The starting design is an 87-residue minibinder, two helices joined by a loop, that lies along a largely helical face of the anti-adapter protein IraP from Enterobacterales.

Target sequence: MLKPSVEASTEEKQLYGIKKAVIGLIEFVTTSLEQLGVDKLNEIVDPSLDELEVIIIELDKEASNYDDLNLRQALLLSRILISDIRQKNPEICAEGSRMLRRAQIL

Starting design: MEEEEIEELEELLEEIPEVKRLLLDVFKKFLEGLEKYMENNPDDNDPSLEDLLEVWEKGIEEFEETMDDFEEYVKEELEEEEEEEEE

Backbone model:
Amino acid sequence: MLKPSVEASTEEKQLYGIKKAVIGLIEFVTTSLEQLGVDKLNEIVDPSLDELEVIIIELDKEASNYDDLNLRQALLLSRILISDIRQKNPEICAEGSRMLRRAQIL
Amino acid sequence: MEEEEIEELEELLEEIPEVKRLLLDVFKKFLEGLEKYMENNPDDNDPSLEDLLEVWEKGIEEFEETMDDFEEYVKEELEEEEEEEEE
């Protein structure tokens, strides 16, 4: 896996860490939703959805210190997808997953 | 080698382990949830369950390695900045 470039500023290094965390989260959720469907995924992750939402809120607070609109949009879309998973709506979740996969975080 | 950069690197070095810990805790709980689902539903023969278990296990390992590598990178840069200041 690639490290930040040697020329990266400290701000860019902090953003790199946040972005890697968000990419990992997006890949976990979107891949699982596609392979299992929302009903199974909801049953599997329901006990942890509140903790995940807290982490996303904390990441968004940290991201607000920087001007990276794509990252902020990805975090917003992730919170919305969590709500959609709680509601078990497959069409809305599929749309949210597709939007997250198109997010240009890096 | 500005003193402000040293302070920023020190703050980053404090944040990296916390972000790593929080996300690893959630990812491991997802993995536990998948394992419990498979134990409680032995008649569910969806091959995606075992495939996803392996994917999540590898993903957790890769995430941890990425954060550890990033932390080491920051530590090395901080040590270089501190040595230059002392000389």
């Amino acid at each position: 896996m690639l490290k930040p470039s040697v020329e990266a500023s400290t701000e860019e290094k902090q953003l790199y860490g946040i972005k890697k965390a968000v990419i990992g989260l997006i890949e976990f959720v979107t891949t699982s939703l596609e392979q299992l469907g929302v009903d199974k995924l909801n049953e599997i992750v329901d006990p942890s959805l509140d903790e995940l939402e807290v982490i996303i809120i904390e990441l968004d607070k940290e991201a607000s210190n920087y001007d990276d609109l794509n990252l902020r949009q990805a975090l917003l879309l992730s919170r919305i997808l969590i709500s959609d998973i709680r509601q078990k709506n497959p069409e809305i979740c599929a749309e949210g997953s597709r939007m997250l996969r198109r997010a240009q975080i890096l | 080698m500005e003193e402000e950069e040293i302070e920023e690197l020190e703050e980053l070095l404090e944040e990296i382990p916390e972000v790593k810990r929080l996300l690893l805790d959630v990812f491991k709980k997802f993995l536990e949830g998948l394992e419990k689902y498979m134990e409680n539903n032995p008649d569910d023969n969806d091959p995606s369950l075992e495939d996803l278990l392996e994917v999540w296990e590898k993903g957790i390992e890769e995430f941890e390695e990425t954060m550890d590598d990033f932390e080491e990178y920051v530590k090395e840069e901080l040590e270089e900045e501190e040595e230059e200041e002392e000389e």

The binder's first helix sets L23, V26, F27 and F30 against a mostly nonpolar patch that includes the target's A21, L25, F28, L52 and I55. In the loop, the binder's D44 and D46 form salt bridges with the target's K40. The second helix runs back along the target, from S32 near the binder's W56 to K13 near the binder's F70, Y73 and E77.

All structures and binding effects here come from computational prediction, and none has been measured. Each step edits the parent, meaning the best design so far, and is compared with it.

## Step 1: W56→L + F70→Y

The binder's W56 rests against the target's F28, S32 and I44 and hydrogen-bonds to S32, while its F70 covers the target's K13, Y16 and G17. With both replaced, computed binding is about the same, and the parent stays. The leucine reaches only F28. The tyrosine keeps Y16 and G17 and hydrogen-bonds to the backbone of K13. Losses and gains may cancel, or both edits may matter little.

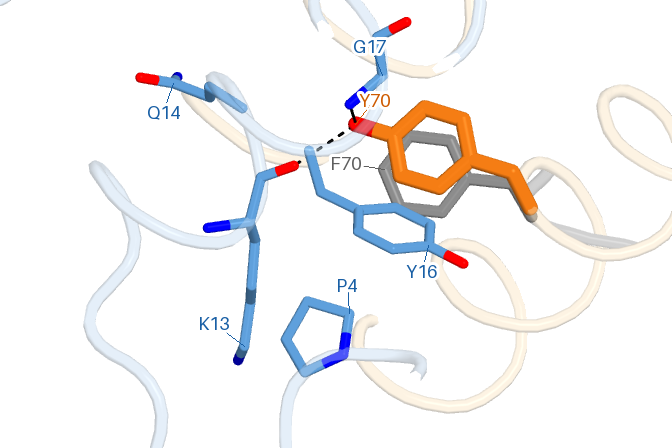
F70→Y near the target's K13, Y16 and G17, with the old side chain in gray, the new one in orange and the target's residues in blue. Throughout, dashed lines are the polar contacts of just the one model drawn; the text counts only contacts that most of the models share.

## Step 2: D44→F + Y73→A

In the loop, the binder's D44 pairs with the target's K40. On the second helix, Y73 leans on the target's K13 and hydrogen-bonds to the backbone of S5. The edited design is predicted to bind more weakly and is dropped. The model cannot place it reliably, so there are no new contacts to read. Removing either the charge or the large side chain could be responsible.

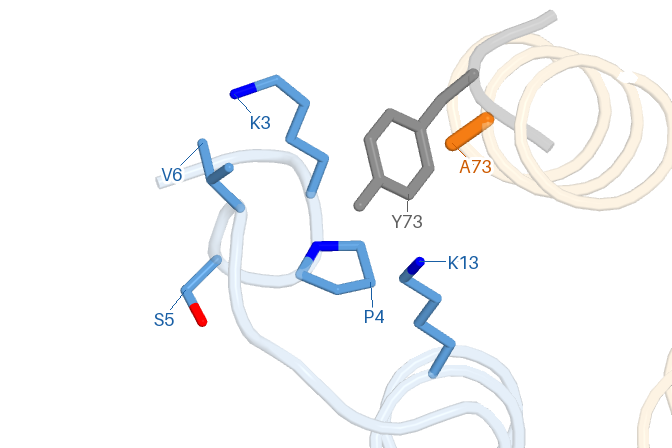
Y73→A, with the target's P4, S5, V6 and K13.

## Step 3: D44→E

This edit keeps the negative charge that the binder's D44 offers the target's K40, but lengthens the side chain by one carbon. Computed binding goes down, and the parent is kept. The position of the binder again becomes uncertain. Charge alone is evidently not enough: the short aspartate may suit the spacing to K40 or help shape the loop, which would also fit the result with phenylalanine.

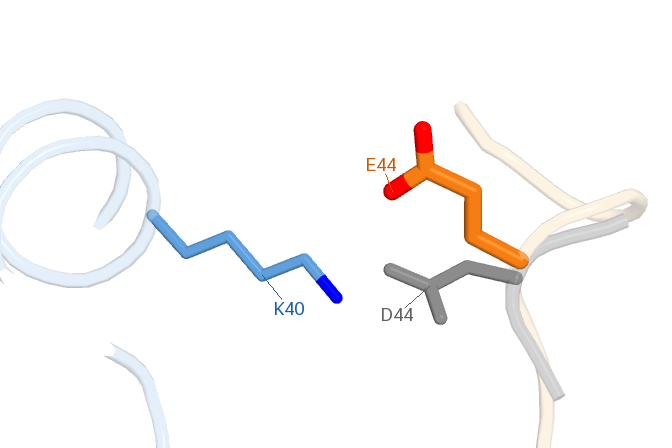
D44→E beside the target's K40.

## Step 4: L23→I

The binder's L23, on the first helix, touches the target's A21 and I55. Swapping it for its isomer makes no real difference to predicted binding, so leucine remains. Isoleucine keeps A21 and trades I55 for the target's L25. One nonpolar neighbor replaces another, which probably explains the tolerance.

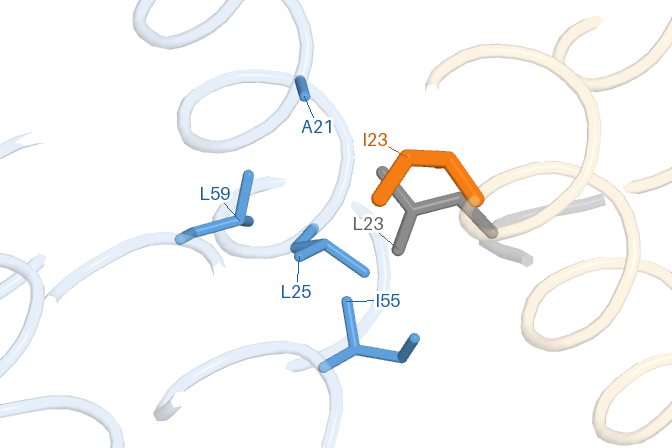
L23→I among the target's A21, L25, I55 and L59.

## Step 5: E62→M

On the second helix, the binder's E62 only grazes the target's M1. The edit is expected neither to help nor to hurt and is not carried forward. Methionine finds no lasting partner on the target, and a greasy side chain presumably adds little where it has nothing to bury itself against.

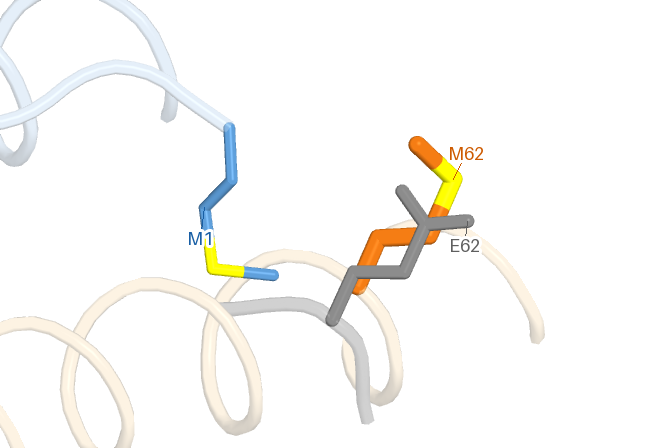
E62→M and the target's M1.

## Step 6: L9→N + Y37→K

These edits lie near opposite ends of the first helix. The binder's L9 brushes the target's T10, and its Y37 lies against the target's K40, E43 and I44. Computed binding holds level, leaving the parent in place. The asparagine makes only glancing contact with T10 and K13. The lysine still meets K40 and I44 and forms a salt bridge with E43, so its long chain and charge may be a fair substitute for the ring.

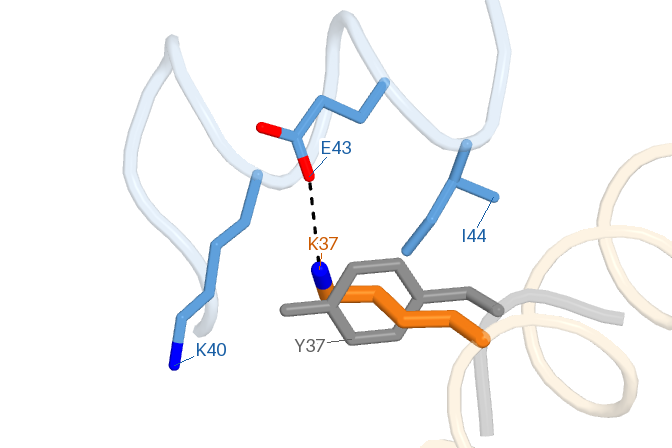
Y37→K, with the target's K40, E43 and I44.

## Step 7: D46→E

The binder's D46 is the loop's other salt-bridge partner for the target's K40. By the model, the glutamate version is about as likely to bind, and it is not adopted. The salt bridge gives way to a backbone hydrogen bond with K40, and nearby contacts with the target's S32, Q35 and L36 fall away. The same substitution hurt at position 44, suggesting that the two aspartates are not equally important.

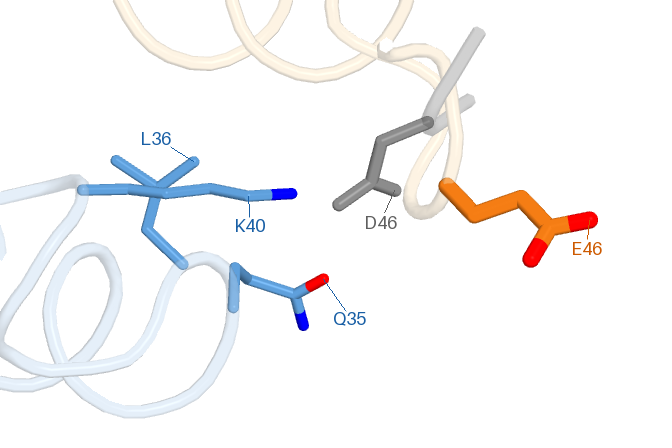
D46→E near the target's Q35, L36 and K40.

## Step 8: V26→A

Partway along the first helix, the binder's V26 nestles among the target's E51, L52 and I55. Trimming it to alanine is predicted to destabilize the complex, so valine stays. No dependable arrangement of the two chains emerges. A likely reason is that the missing methyl groups leave a gap against the target's nonpolar side chains.

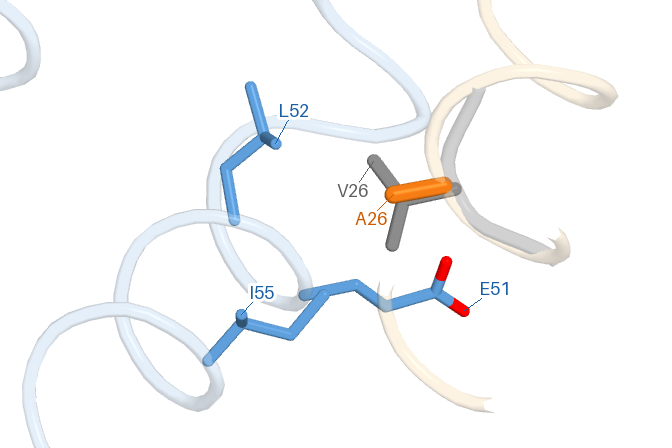
V26→A, with the target's E51, L52 and I55.

## Step 9: G59→I

The binder's G59, in the second helix, has no side chain and no consistent contact with the target. With isoleucine there, the design is predicted to bind more tightly and becomes the parent. The new side chain reaches the target's E27, F28 and T31, and the binder's L23 and W56 pick up the target's L25 and L36, although a few other contacts lapse. Isoleucine probably fills empty space beside the ring of F28. Replacing a flexible glycine may also steady the helix.

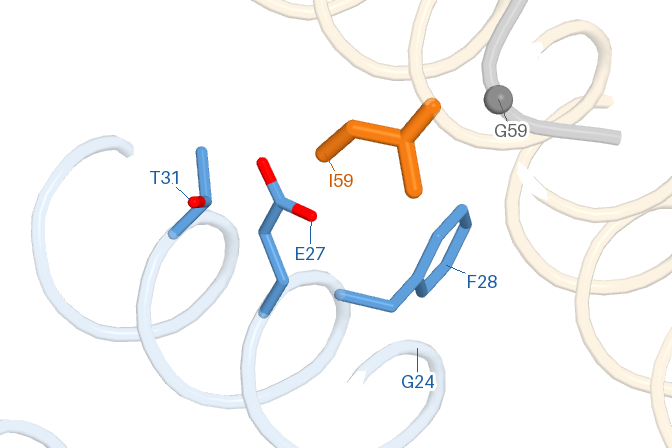
G59→I, with the target's G24, E27, F28 and T31.

## Step 10: F27→M

On the first helix, the binder's F27 sits against the target's L25 and F28. Methionine in its place is expected to hurt, and the edit is set aside. It keeps F28 but loses L25, and the binder's L23 loses L25 too. A slim, flexible chain seems unable to span this patch as the broad ring does.

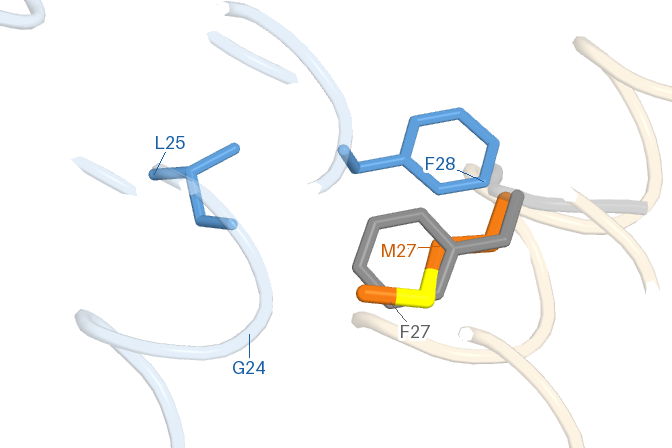
F27→M near the target's G24, L25 and F28.

## Step 11: F27→I + F30→Y

Here two neighboring rings change together. The binder's F27 contacts the target's L25 and F28, and its F30 contacts the target's F28, V45 and S48. Computed binding drops sharply, and the parent is retained. The model offers no trustworthy placement to inspect. Isoleucine may cover too little surface, as methionine appeared to, or tyrosine may push a hydroxyl into a nonpolar pocket. The pair does not separate these explanations.

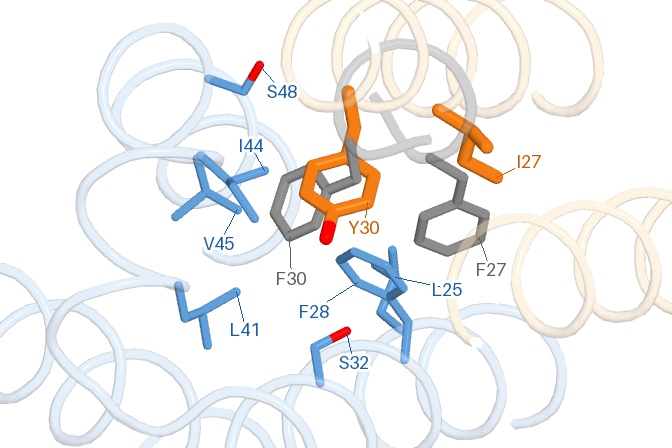
F27→I + F30→Y, with the target's L25, F28, V45 and S48.

## Step 12: E77→R

Far along the second helix, the binder's E77 touches the target's K13, with which it forms a salt bridge in the starting design. Reversing its charge makes the design much less likely to bind, by the model, so glutamate stays. How the edited binder would sit is unresolved. Repulsion between arginine and the target's lysine is a plausible cause.

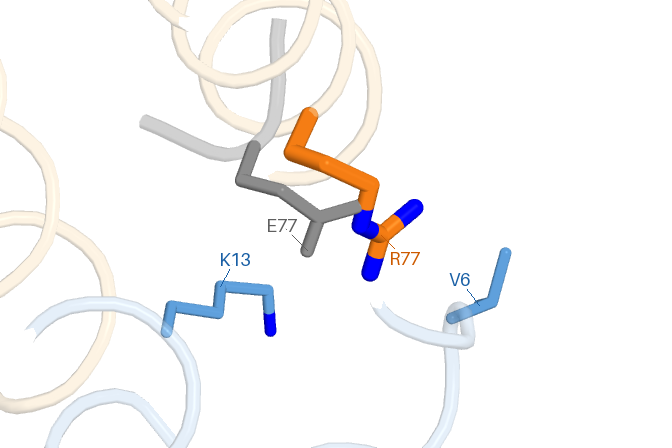
E77→R, with the target's V6 and K13.

## Step 13: F30→Q

The binder's F30, lodged among the target's F28, V45 and S48, is now changed alone. Glutamine is predicted to destabilize the complex severely and is discarded. The model settles on no clear binding mode. The likely cost is losing a large hydrophobic ring and placing an amide in mostly nonpolar surroundings. That would also fit the result with tyrosine, though only this step isolates the position.

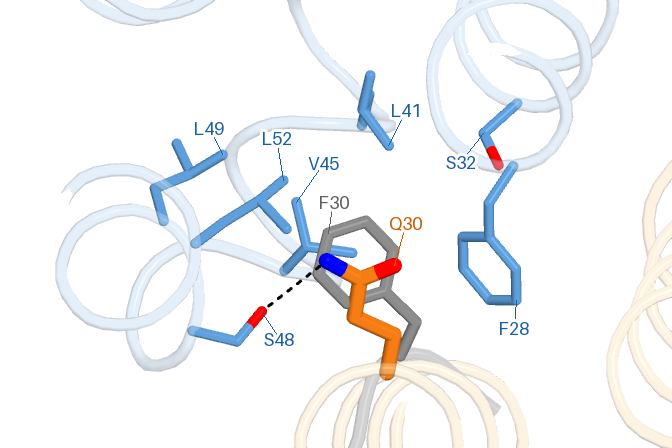
F30→Q among the target's F28, V45, S48 and L52.

## Step 14: Y73→M

In the current parent, the binder's Y73 lies against the target's P4 and K13 and hydrogen-bonds to the backbone of S5. Predicted binding is essentially unchanged by the edit, and tyrosine is kept. Methionine preserves the contacts with P4 and K13 without the hydrogen bond. That bond therefore looks dispensable, at least when a long side chain remains.

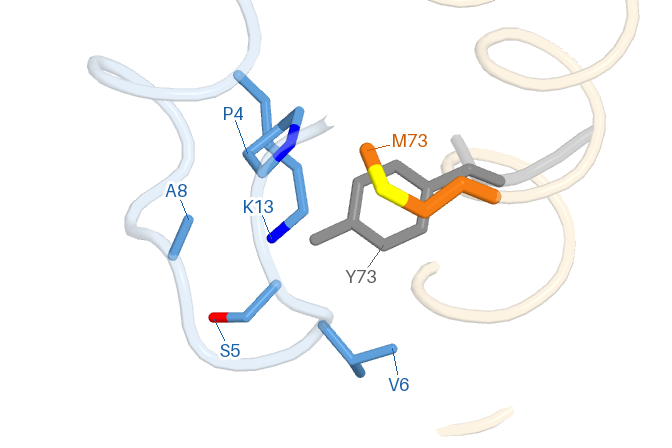
Y73→M near the target's P4, S5 and K13.

## Step 15: L12→V + E15→N

Early in the first helix, the binder's L12 touches the target's K13 and Q14. The binder's E15 has no stable partner, though in the starting design it lies near the like charge of the target's E62. Computed binding goes up, and both edits enter the parent. Valine keeps Q14, which the asparagine just brushes. Further along, the binder's I16, V19 and V26 gain contact with the target's G17, L59 and I55, respectively. Less bulk or less charge repulsion may let the helix settle closer, but neither edit can be credited alone.

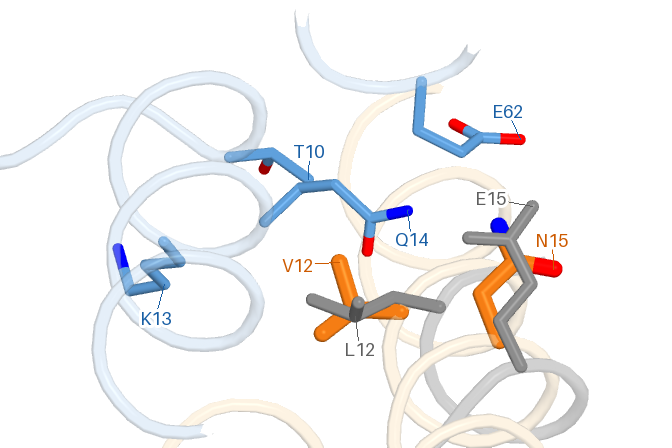
L12→V + E15→N, with the target's T10, K13, Q14 and E62.

## Step 16: F63→Y

The binder's F63, on the second helix, lies over the target's small residues A21 and G24. With a hydroxyl added to the ring, the design is predicted to bind far more weakly, and the parent stands. Tyrosine keeps A21 but loses G24. Contacts also shift elsewhere, with the binder's L9, I16 and L23 each losing a partner while residues near the loop gain some. The ring probably sits too close to the target's helix to accommodate the hydroxyl without moving the binder.

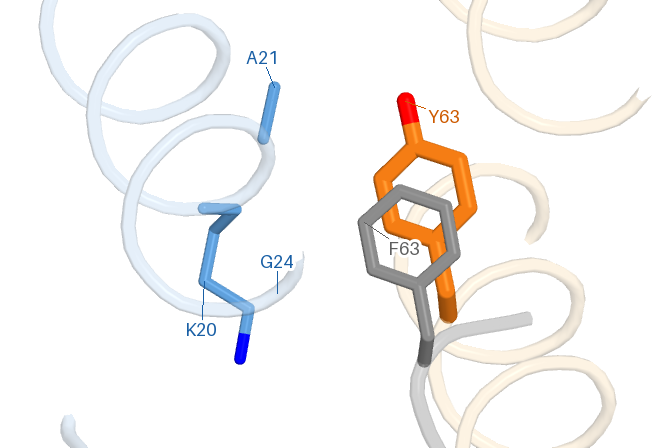
F63→Y, with the target's K20, A21 and G24.

## Step 17: L22→K

On the first helix, the binder's L22 rests against the target's I55. Lysine here is expected to help, and this design takes over as parent. The new residue still touches I55 and adds a salt bridge to the target's E58. Lysine likely suits this border between nonpolar and acidic surface because its carbon chain serves one side and its charged tip the other.

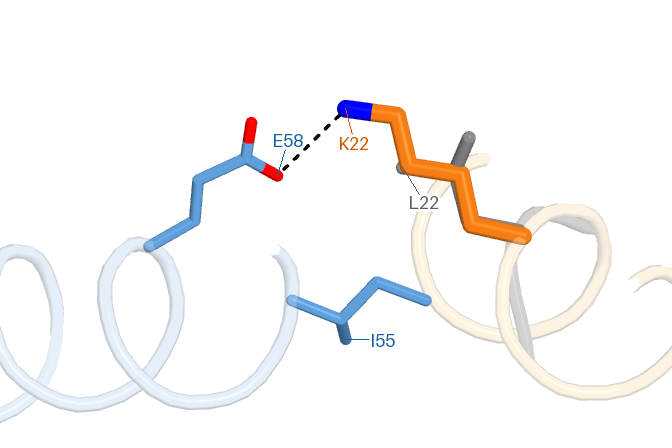
L22→K beside the target's I55 and E58.

## Step 18: I16→L

The binder's I16, also on the first helix, faces the target's G17. Changing it to leucine sends computed binding steeply down, so isoleucine stays. Leucine still touches G17. The binder's L9 loses the target's K13, while its E8 gains a backbone hydrogen bond with the target's Q14. These small shifts do not explain so large an effect, although close packing against a glycine may be sensitive to where a side chain branches.

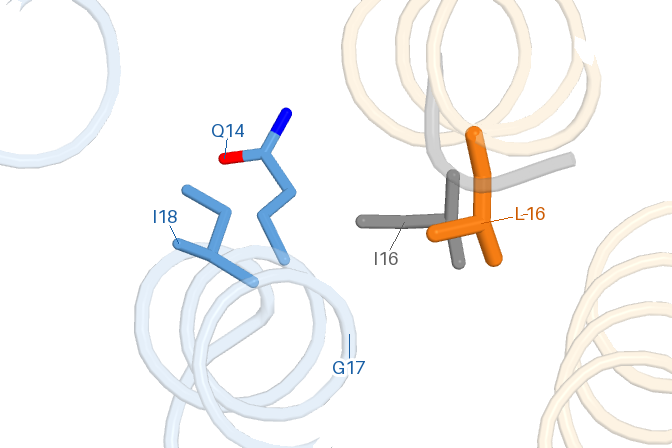
I16→L near the target's Q14, G17 and I18.

## Step 19: W56→L

This edit from step 1 now appears alone, in a parent where the binder's W56 contacts the target's F28, S32 and L36 and hydrogen-bonds to S32. The predicted stability of the complex hardly moves, and tryptophan remains. Leucine keeps F28 and picks up the target's T31, giving up S32 and L36. Both steps suggest that nonpolar contact with F28 suffices here, without the large ring or its hydrogen bond.

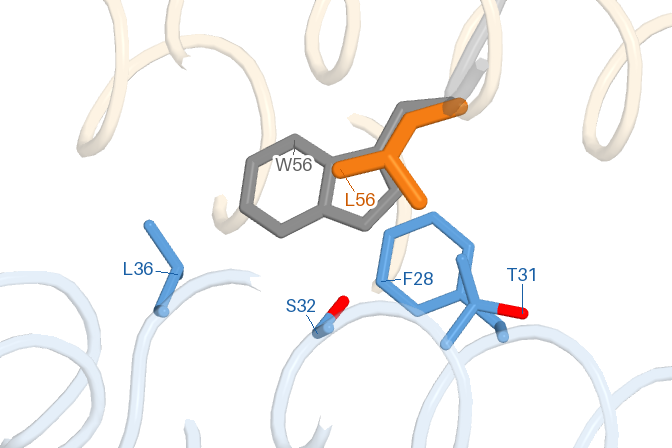
W56→L, with the target's F28, T31, S32 and L36.

## The final design

The best design overall is the one from step 17, carrying L12→V + E15→N + L22→K + G59→I. It is predicted to bind far more tightly than the starting design, and the model is confident in its interface.

Final design: MEEEEIEELEEVLENIPEVKRKLLDVFKKFLEGLEKYMENNPDDNDPSLEDLLEVWEKIIEEFEETMDDFEEYVKEELEEEEEEEEE

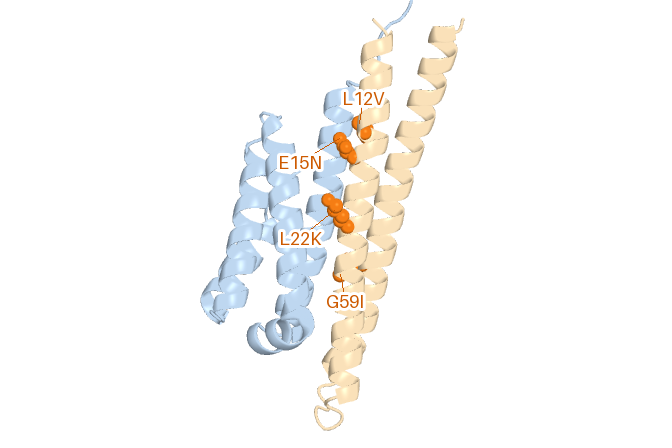
The whole final complex, with the target in pale blue, the binder in pale orange and the side chains that differ from the start as orange spheres.

## What IraP wants from a binder

The predictions favor a well-filled nonpolar core around the target's L25, F28 and I55. On the binder, this means phenylalanine at 27 and 30, valine over alanine at 26, and isoleucine over glycine at 59. Where the binder faces the target's small residues G17, A21 and G24, exact shape appears to matter, with isoleucine preferred at binder position 16 and phenylalanine at 63.

Around that core, the predictions favor complementary charges: the binder's K22 by the target's E58, D44 by the target's K40, and E77 by the target's K13. Valine at binder position 12 and asparagine at 15 are favored as a pair. Binder positions 23, 46, 56, 62 and 73 each accept the single substitution tried, with no predicted gain.

By the model, the changes to avoid are shrinking the binder's V26, replacing the rings of F27 or F30, and bringing a positive charge up to the target's K13. Even conservative edits need care at close-fitting sites, since I16→L, D44→E and F63→Y are all predicted to weaken binding.